A tryptophan on a loop marks one side of the binding site on this target, a YdhG-like domain-containing protein. The starting minibinder, 92 residues long, rests its first helix against that ring, lays its second helix across the neighboring surface, and pairs its first strand with a target strand.

Target sequence: MFTKKGDAAVLAKLRAMPAPYDGIGERLHAIIRENAPGLEPVVRWGLPFYVGGGEDVCYIKPGDTYVAFGFGETVNPAFEEGASMHPIVWNVTALDAETEARIAALVAKAVA

Starting binder: QKLMPMTLKISDGGNKFEISFGGSKLTVDKKGDTLTVKDKDGKEAKVSASELKGKSSEELFKIAEKVLKQIPDQADFFPAFLYVLKFIQRNQ

Predicted starting complex, target first:
């Protein structure tokens, strides 16, 4: 089983994306680290994961058309009790202050 | 849109799962032990619900890979499909 831990391993994967997705990936990594510093960054199956309490809390799936970002099924902050429908993956094509704030709030909620 | 969500709809008492993104979808329909995975065009693959029991995240990843190879051009749904498999595993 080939798991690589740490910021450098995750950043190497994110920086391999073509522009502008390399920058989007690096910014998502920074947002996750800033808002959930207790999660361990790891690369598993070629994907950045952020692990806490033995669970995959969130992940980034590298891409060349968008960057996918999502949460583990037990900690999804977008889940609402009683709802029959909820978001589970966000496909990110660009970031601005508003979208970064939304992602930061979701990350903080997932680890709260 | 800068953040484009994939949404999951769960219906039929927890036996039907529909993942939607844009004009496309992937459904998982649980009937007894059989999970039938279909794309928007009706191409399908089957997997046993009992096969998911006791499987690690890595093993579920491999199962999801094997299933989605049978329904080509569904790579964008992979993270959402894995989410659904983990959900089904946990709730049985």
């Amino acid at each position: 089983m080939f798991t690589k831990k740490g910021d450098a391993a995750v950043l190497a994967k994110l920086r391999a994306m073509p522009a502008p997705y390399d920058g989007i990936g690096e910014r998502l990594h920074a947002i996750i680290r800033e808002n959930a510093p207790g999660l361990e960054p790891v690369v598993r199956w070629g994907l950045p994961f952020y692990v806490g309490g033995g669970e995959d809390v969130c992940y980034i799936k590298p891409g060349d058309t968008y960057v996918a970002f999502g949460f583990g099924e037990t900690v999804n902050p977008a889940f609402e009790e009683g709802a029959s429908m909820h978001p589970i993956v966000w496909n990110v094509t660009a970031l601005d202050a508003e979208t970064e704030a939304r992602i930061a709030a979701l990350v903080a909620k997932a680890v709260a | 849109q800068k953040l484009m969500p994939m949404t999951l709809k769960i219906s039929d008492g927890g036996n039907k799962f529909e993942i939607s993104f844009g004009g496309s979808k992937l459904t998982v329909d649980k009937k007894g032990d059989t999970l039938t995975v279909k794309d928007k065009d009706g191409k399908e693959a089957k997997v046993s619900a009992s096969e998911l029991k006791g499987k690690s995240s890595e093993e579920l990843f491999k199962i999801a890979e094997k299933v989605l190879k049978q329904i080509p051009d569904q790579a964008d749904f992979f993270p959402a499909f894995l989410y659904v498999l983990k959900f089904i595993q946990r709730n049985q």

All structures and effects on binding here are computed, and none has been measured. Substitutions are always in the binder, and the residues they touch belong to the target.

## Candidate 1

Q: Binder F21, on the second strand, lies against target Y66 and N91. What does F21W do?

A: It is computed to be unfavorable. Tryptophan keeps both partners, but binder I10 loses its backbone hydrogen bond to target S84. The larger ring may disturb the strand pairing.

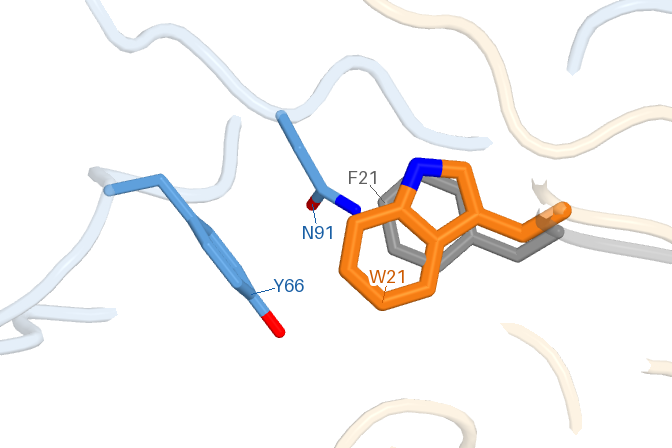
F21W beside target Y66 and N91, with the old side chain gray, the new one orange and target residues blue. These views use one predicted model apiece and draw its polar contacts as dashes; the text goes by what most predictions agree on, which may be fewer bonds.

## Candidate 2

Q: In the binder's opening loop, K2 forms a salt bridge with target D96 and touches A94 and T99. How does K2V fare?

A: The computed effect is unfavorable. Valine retains the backbone bond to target T93 but has no polar group for D96, which may explain the cost.

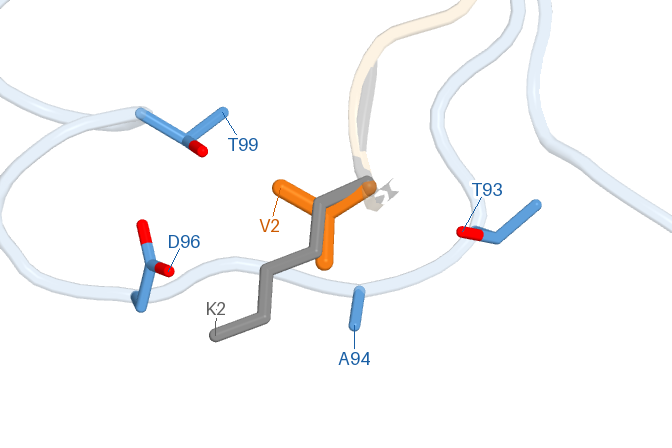
K2V with target T93, A94, D96 and T99.

## Candidate 3

Q: What if K2N, L3I and A80F come together? Binder K2 pairs with target D96, first-strand L3 sits among W90, V92, T99, R102 and I103, and second-helix A80 touches I88.

A: The trio is computed to be unfavorable. N2 hydrogen-bonds to target D96, I3 lets go of R102, and F80 reaches V89 as well as I88. This result alone cannot assign the blame.

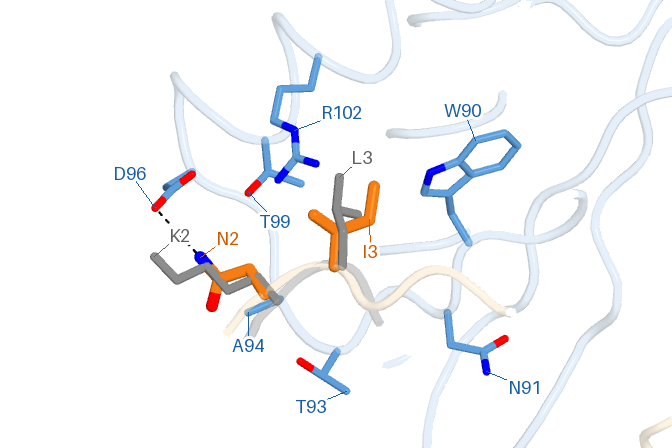
K2N and L3I near target W90, T93, D96, T99 and R102.

## Candidate 4

Q: What does L3I do alone, where leucine meets the largely hydrophobic patch around target W90 and I103?

A: It is computed to be favorable and gives the best design so far. Isoleucine keeps every partner except target R102, while binder K2 gains backbone hydrogen bonds to T93 and A94. Beta-branched side chains suit extended backbones, so isoleucine may steady the start of the strand.

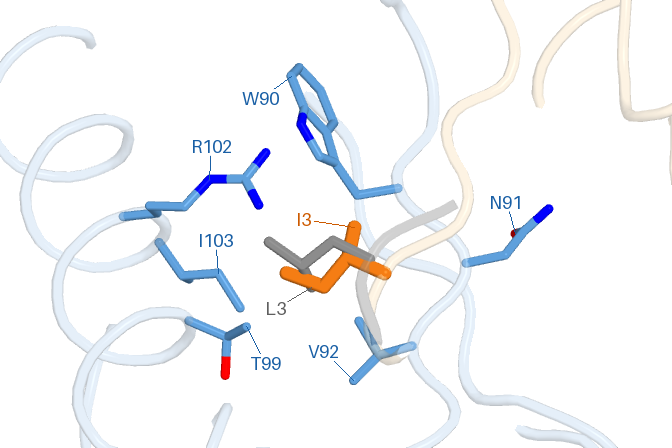
L3I among target W90, V92, T99, R102 and I103.

## Candidate 5

Q: With I3 in place, binder K2 still makes its salt bridge to target D96. What follows from K2N?

A: The prediction is favorable, and N2 is carried forward. Asparagine hydrogen-bonds to target D96 and T99, and binder M4 gains contact with Y66 and T93. A short polar side chain seems to fit here. This design differs from candidate 3 only in lacking A80F, which identifies that substitution as the earlier liability, perhaps through crowding.

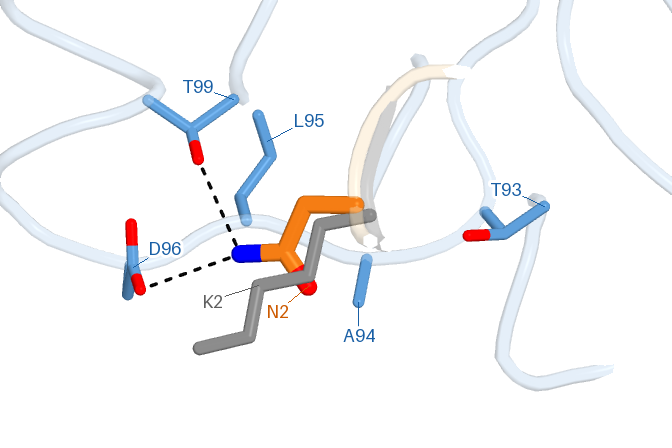
K2N beside target T93, A94, D96 and T99.

## Candidate 6

Q: Binder M4, on the first strand, now lies across target Y66, N91 and T93. What happens with M4Q?

A: This is computed to be strongly unfavorable. Glutamine preserves the backbone pairing with target N91 but gives up the side-chain packing, and binder N2 loses T99. In this setting, a polar amide appears to be a poor replacement for methionine's nonpolar tip.

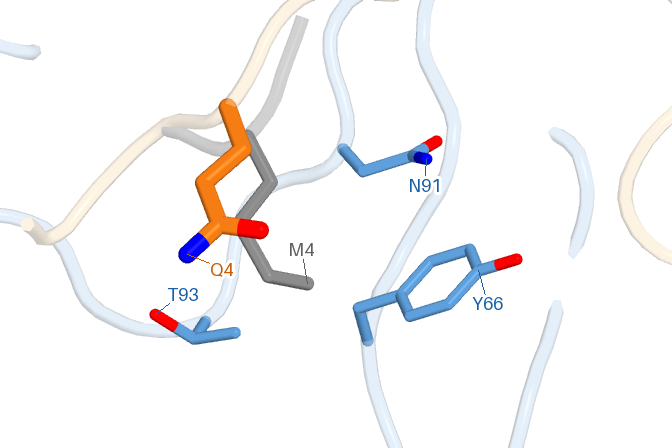
M4Q with target Y66, N91 and T93.

## Candidate 7

Q: On the first helix, binder E58 touches target M1 and W45, and F61 touches W45; second-strand K16 has no lasting contact. How do K16R, E58D and F61H perform?

A: Together they are computed to be neutral and are not kept. D58 adds a hydrogen bond to target W45, H61 stays against that ring, and R16 remains unengaged. Histidine may offer a flat face much as phenylalanine does.

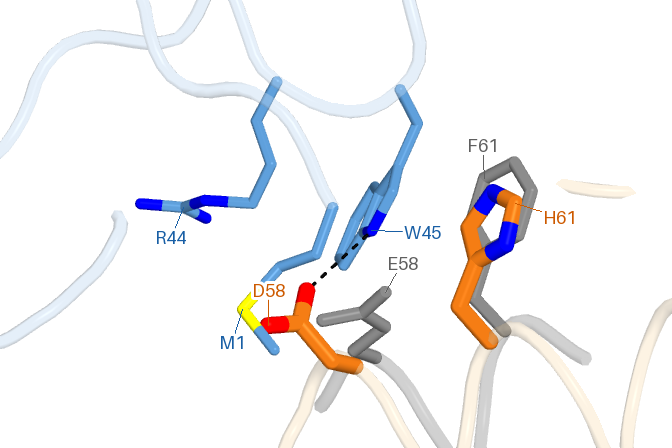
E58D and F61H near target M1, R44 and W45.

## Candidate 8

Q: Binder F87, on the second helix, only grazes target E73. What comes of F87R?

A: The prediction is essentially unchanged, so F87 stays. Arginine forms a salt bridge with target E73, but binder K86 loses contact with that glutamate. The gain and loss may cancel.

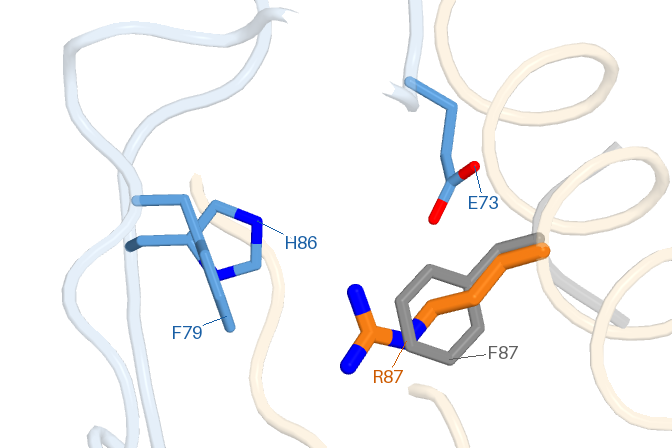
F87R with target E73, F79 and H86.

## Candidate 9

Q: What about M4Q with D39S and A75K? Binder M4 covers target Y66, N91 and T93, while D39 on the fourth strand and A75 on the second helix lack steady partners.

A: The set is computed to be unfavorable. Q4 again keeps only the backbone pairing, and neither S39 nor K75 engages the target. Lost methionine packing is the likeliest cause.

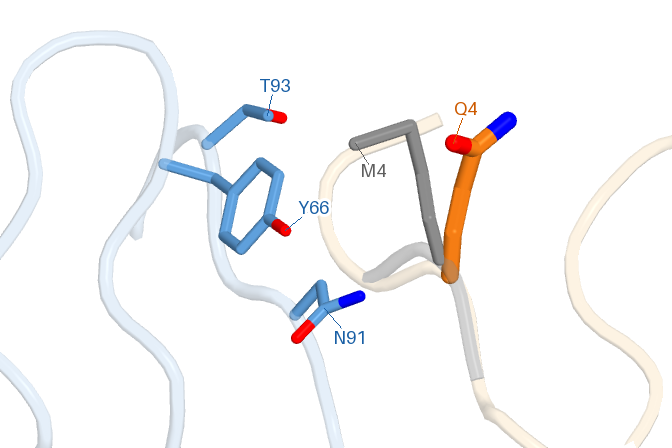
M4Q against target Y66, N91 and T93.

## Candidate 10

Q: Binder T27, on the third strand, makes no regular contact with the target. Does T27V matter?

A: Its computed effect is neutral, and it is left behind. Valine finds no partner either, as expected away from the interface.

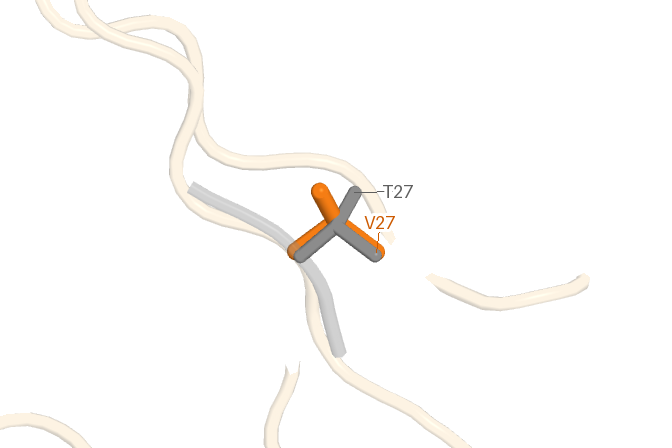
T27V, with no target residue near enough to show.

## Candidate 11

Q: Binder E58 touches target M1 and W45, second-helix P79 rests on Y59 and K61, and F87 brushes E73. What do E58D, P79L and F87R yield?

A: They are computed to be favorable, and all three enter the best design so far. L79 keeps proline's partners and adds target W45, D58 hydrogen-bonds to W45, and R87 touches F79 while forming a salt bridge with E73. Binder L82 also meets W45, and binder K86 pairs with target D56. Leucine's reach and taste for helices make P79L a plausible contributor, but it is not tested alone.

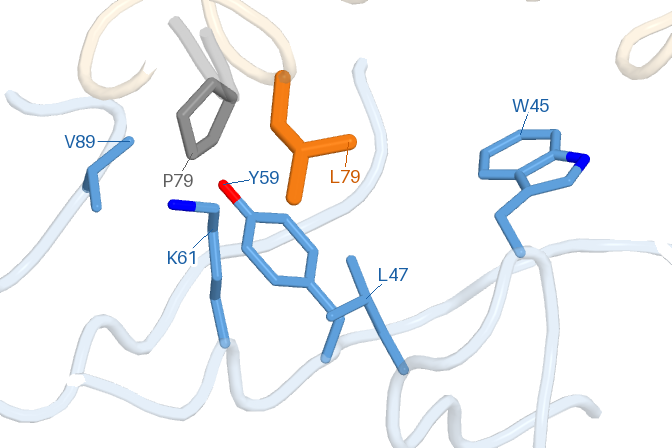
P79L among target W45, L47, Y59, K61 and V89.

## Candidate 12

Q: How do M4Q, P5V and F61H combine? Binder M4 contacts target Y66, N91 and T93, its neighbor P5 skims V89, and F61 leans on W45.

A: The computed result is about level, and none is adopted. Q4 sheds its packing as before, but V5 meets target P87, binder M6 packs against I88, and H61 holds W45. New packing along the strand may offset the loss, so the cost of M4Q seems to depend on context.

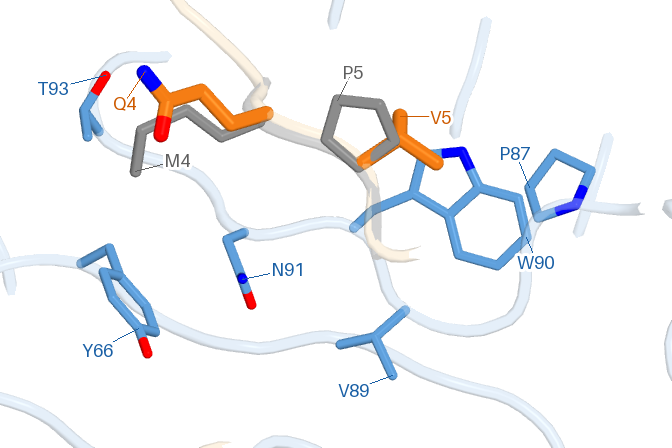
M4Q and P5V along target Y66, P87, V89, N91 and T93.

## Candidate 13

Q: Binder K9, on the first strand, touches target M85, while S57 and L82 meet W45 from separate helices. What is the effect of K9M, S57N and L82W?

A: It is computed to be strongly unfavorable. M9 keeps target M85, N57 leaves W45, and W82 spans W45 and F49. Farther off, binder M4 loses its packing with Y66 and N91. Extra bulk near W45 may shift the binder, though no single substitution can be blamed.

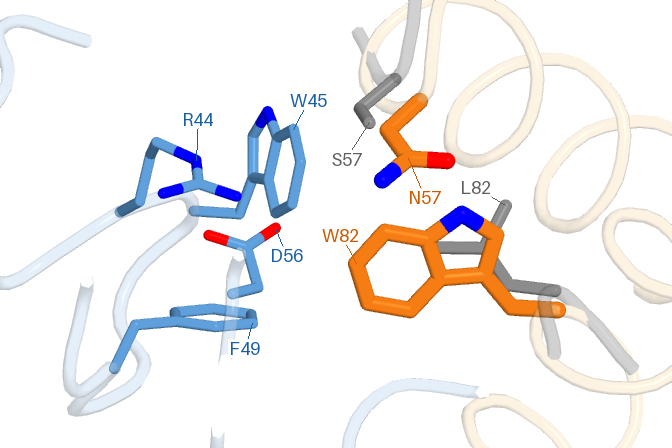
L82W and S57N around target R44, W45, F49 and D56.

## Candidate 14

Q: Binder T7 lightly touches target M85 through I88, second-strand I19 grazes I88, and second-helix D76 hydrogen-bonds to Y66. Where do T7F, I19W and D76V lead?

A: To a design computed to be unfavorable. F7 settles against target M85, H86 and P87, but W19 has no steady partner and V76 cannot make the hydrogen bond. Binder M4 also slips off Y66, so weakened contact around that tyrosine may outweigh the gain.

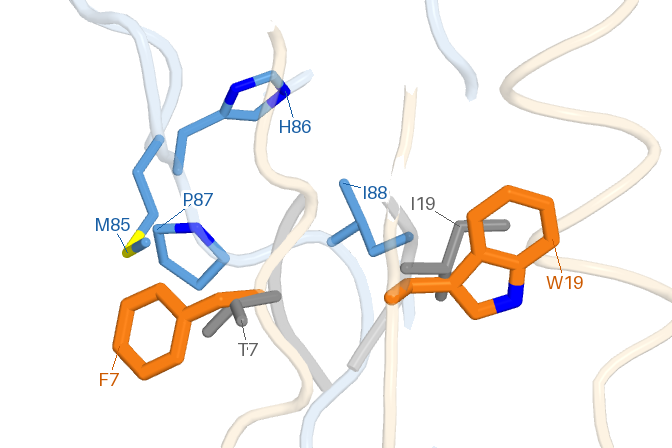
T7F and I19W beside target M85, H86, P87 and I88.

## Candidate 15

Q: The binder's first residue, Q1, has a backbone hydrogen bond to target T93. What does Q1S change?

A: Little: it is computed to be neutral, and Q1 remains. Serine hardly reaches target T93, while binder M4 gains a hydrogen bond to N91. The chain end probably contributes only modestly.

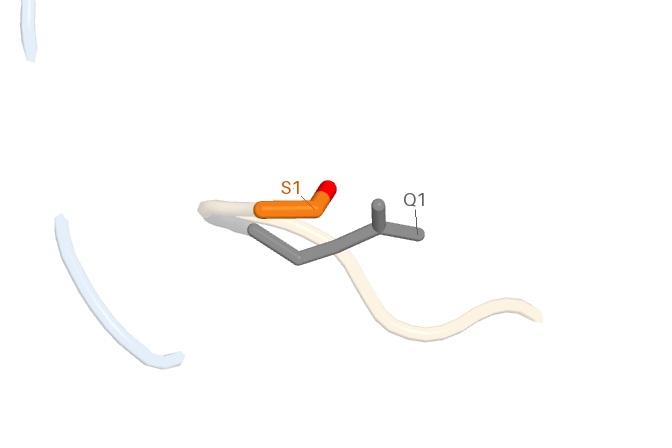
Q1S, with no target residue close enough to draw.

## Candidate 16

Q: Binder L8 pairs its backbone with target H86 and nestles against H86 and I88. How is L8Y received?

A: The computed effect is strongly unfavorable. Tyrosine keeps those contacts, yet binder Y83 loses its hydrogen bond to target H86, and binder K86 its salt bridge to D56. The bigger ring may crowd this spot, although the contacts do not fully explain so large a drop.

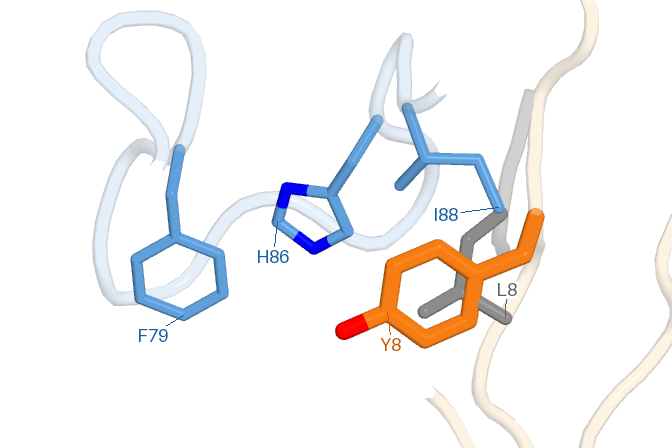
L8Y with target F79, H86 and I88.

## Candidate 17

Q: Binder N2 hydrogen-bonds to target D96 and T99, M4 covers Y66, N91 and T93, and D58 bonds to W45. What results from N2S, M4F and D58E?

A: The combination is computed to be unfavorable. S2 loses target D96 and T99, F4 retains only N91, and E58 trades the W45 bond for contact with M1 and a salt bridge to R44. Any of these losses could be responsible.

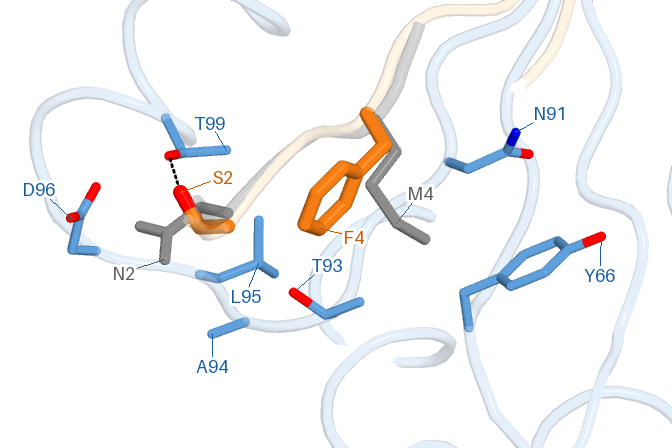
N2S and M4F near target Y66, N91, T93, D96 and T99.

## Candidate 18

Q: Binder F61 rests against target W45. What about F61Y?

A: The substitution is computed to make no real difference and is not kept. Tyrosine holds the same contact, as histidine does, suggesting that several aromatic rings can serve here.

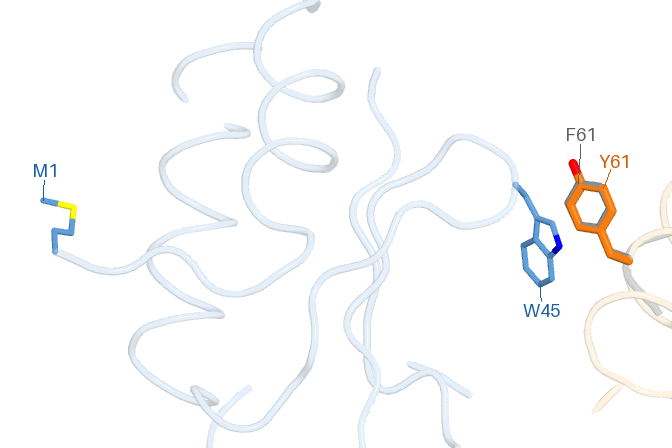
F61Y beside target M1 and W45.

## The final design

The best design overall is candidate 11, which carries K2N, L3I, E58D, P79L and F87R. It is computed to be far more favorable than the start, and its interface is predicted with confidence.

Final binder: QNIMPMTLKISDGGNKFEISFGGSKLTVDKKGDTLTVKDKDGKEAKVSASELKGKSSDELFKIAEKVLKQIPDQADFFLAFLYVLKRIQRNQ

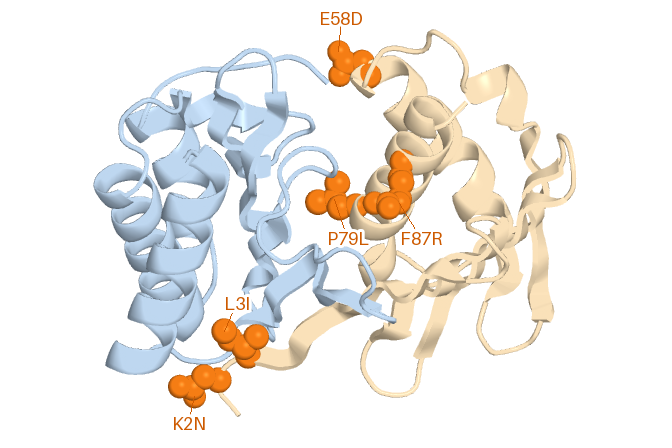
The final complex, with the target pale blue, the binder pale orange and side chains that differ from the start as orange spheres.

## What this target wants

The predictions favor a binder whose opening loop and first strand pair with the target backbone from H86 to T93. Along that stretch they prefer asparagine at binder position 2 for target D96 and T99, isoleucine at 3 for W90 and I103, methionine at 4 for Y66 and N91, and leucine at 8 for H86 and I88.

From the helices, they favor surrounding target W45 with a small serine at 57, a hydrogen-bonding aspartate at 58, an aromatic ring at 61 and leucines at 79 and 82. Polar contacts complete the modelled interface: binder D76 with target Y66, Y83 with N76 and H86, K86 with D56, and R87 and R90 with E73. The gain from binder D58, L79 and R87 is seen only as a group.

The predictions discourage phenylalanine at 80, tyrosine at 8, tryptophan at 21, valine at 2 and, in most settings tried, glutamine at 4. Enlarging positions 57 and 82 together is also suspect, though that evidence comes from a combined change.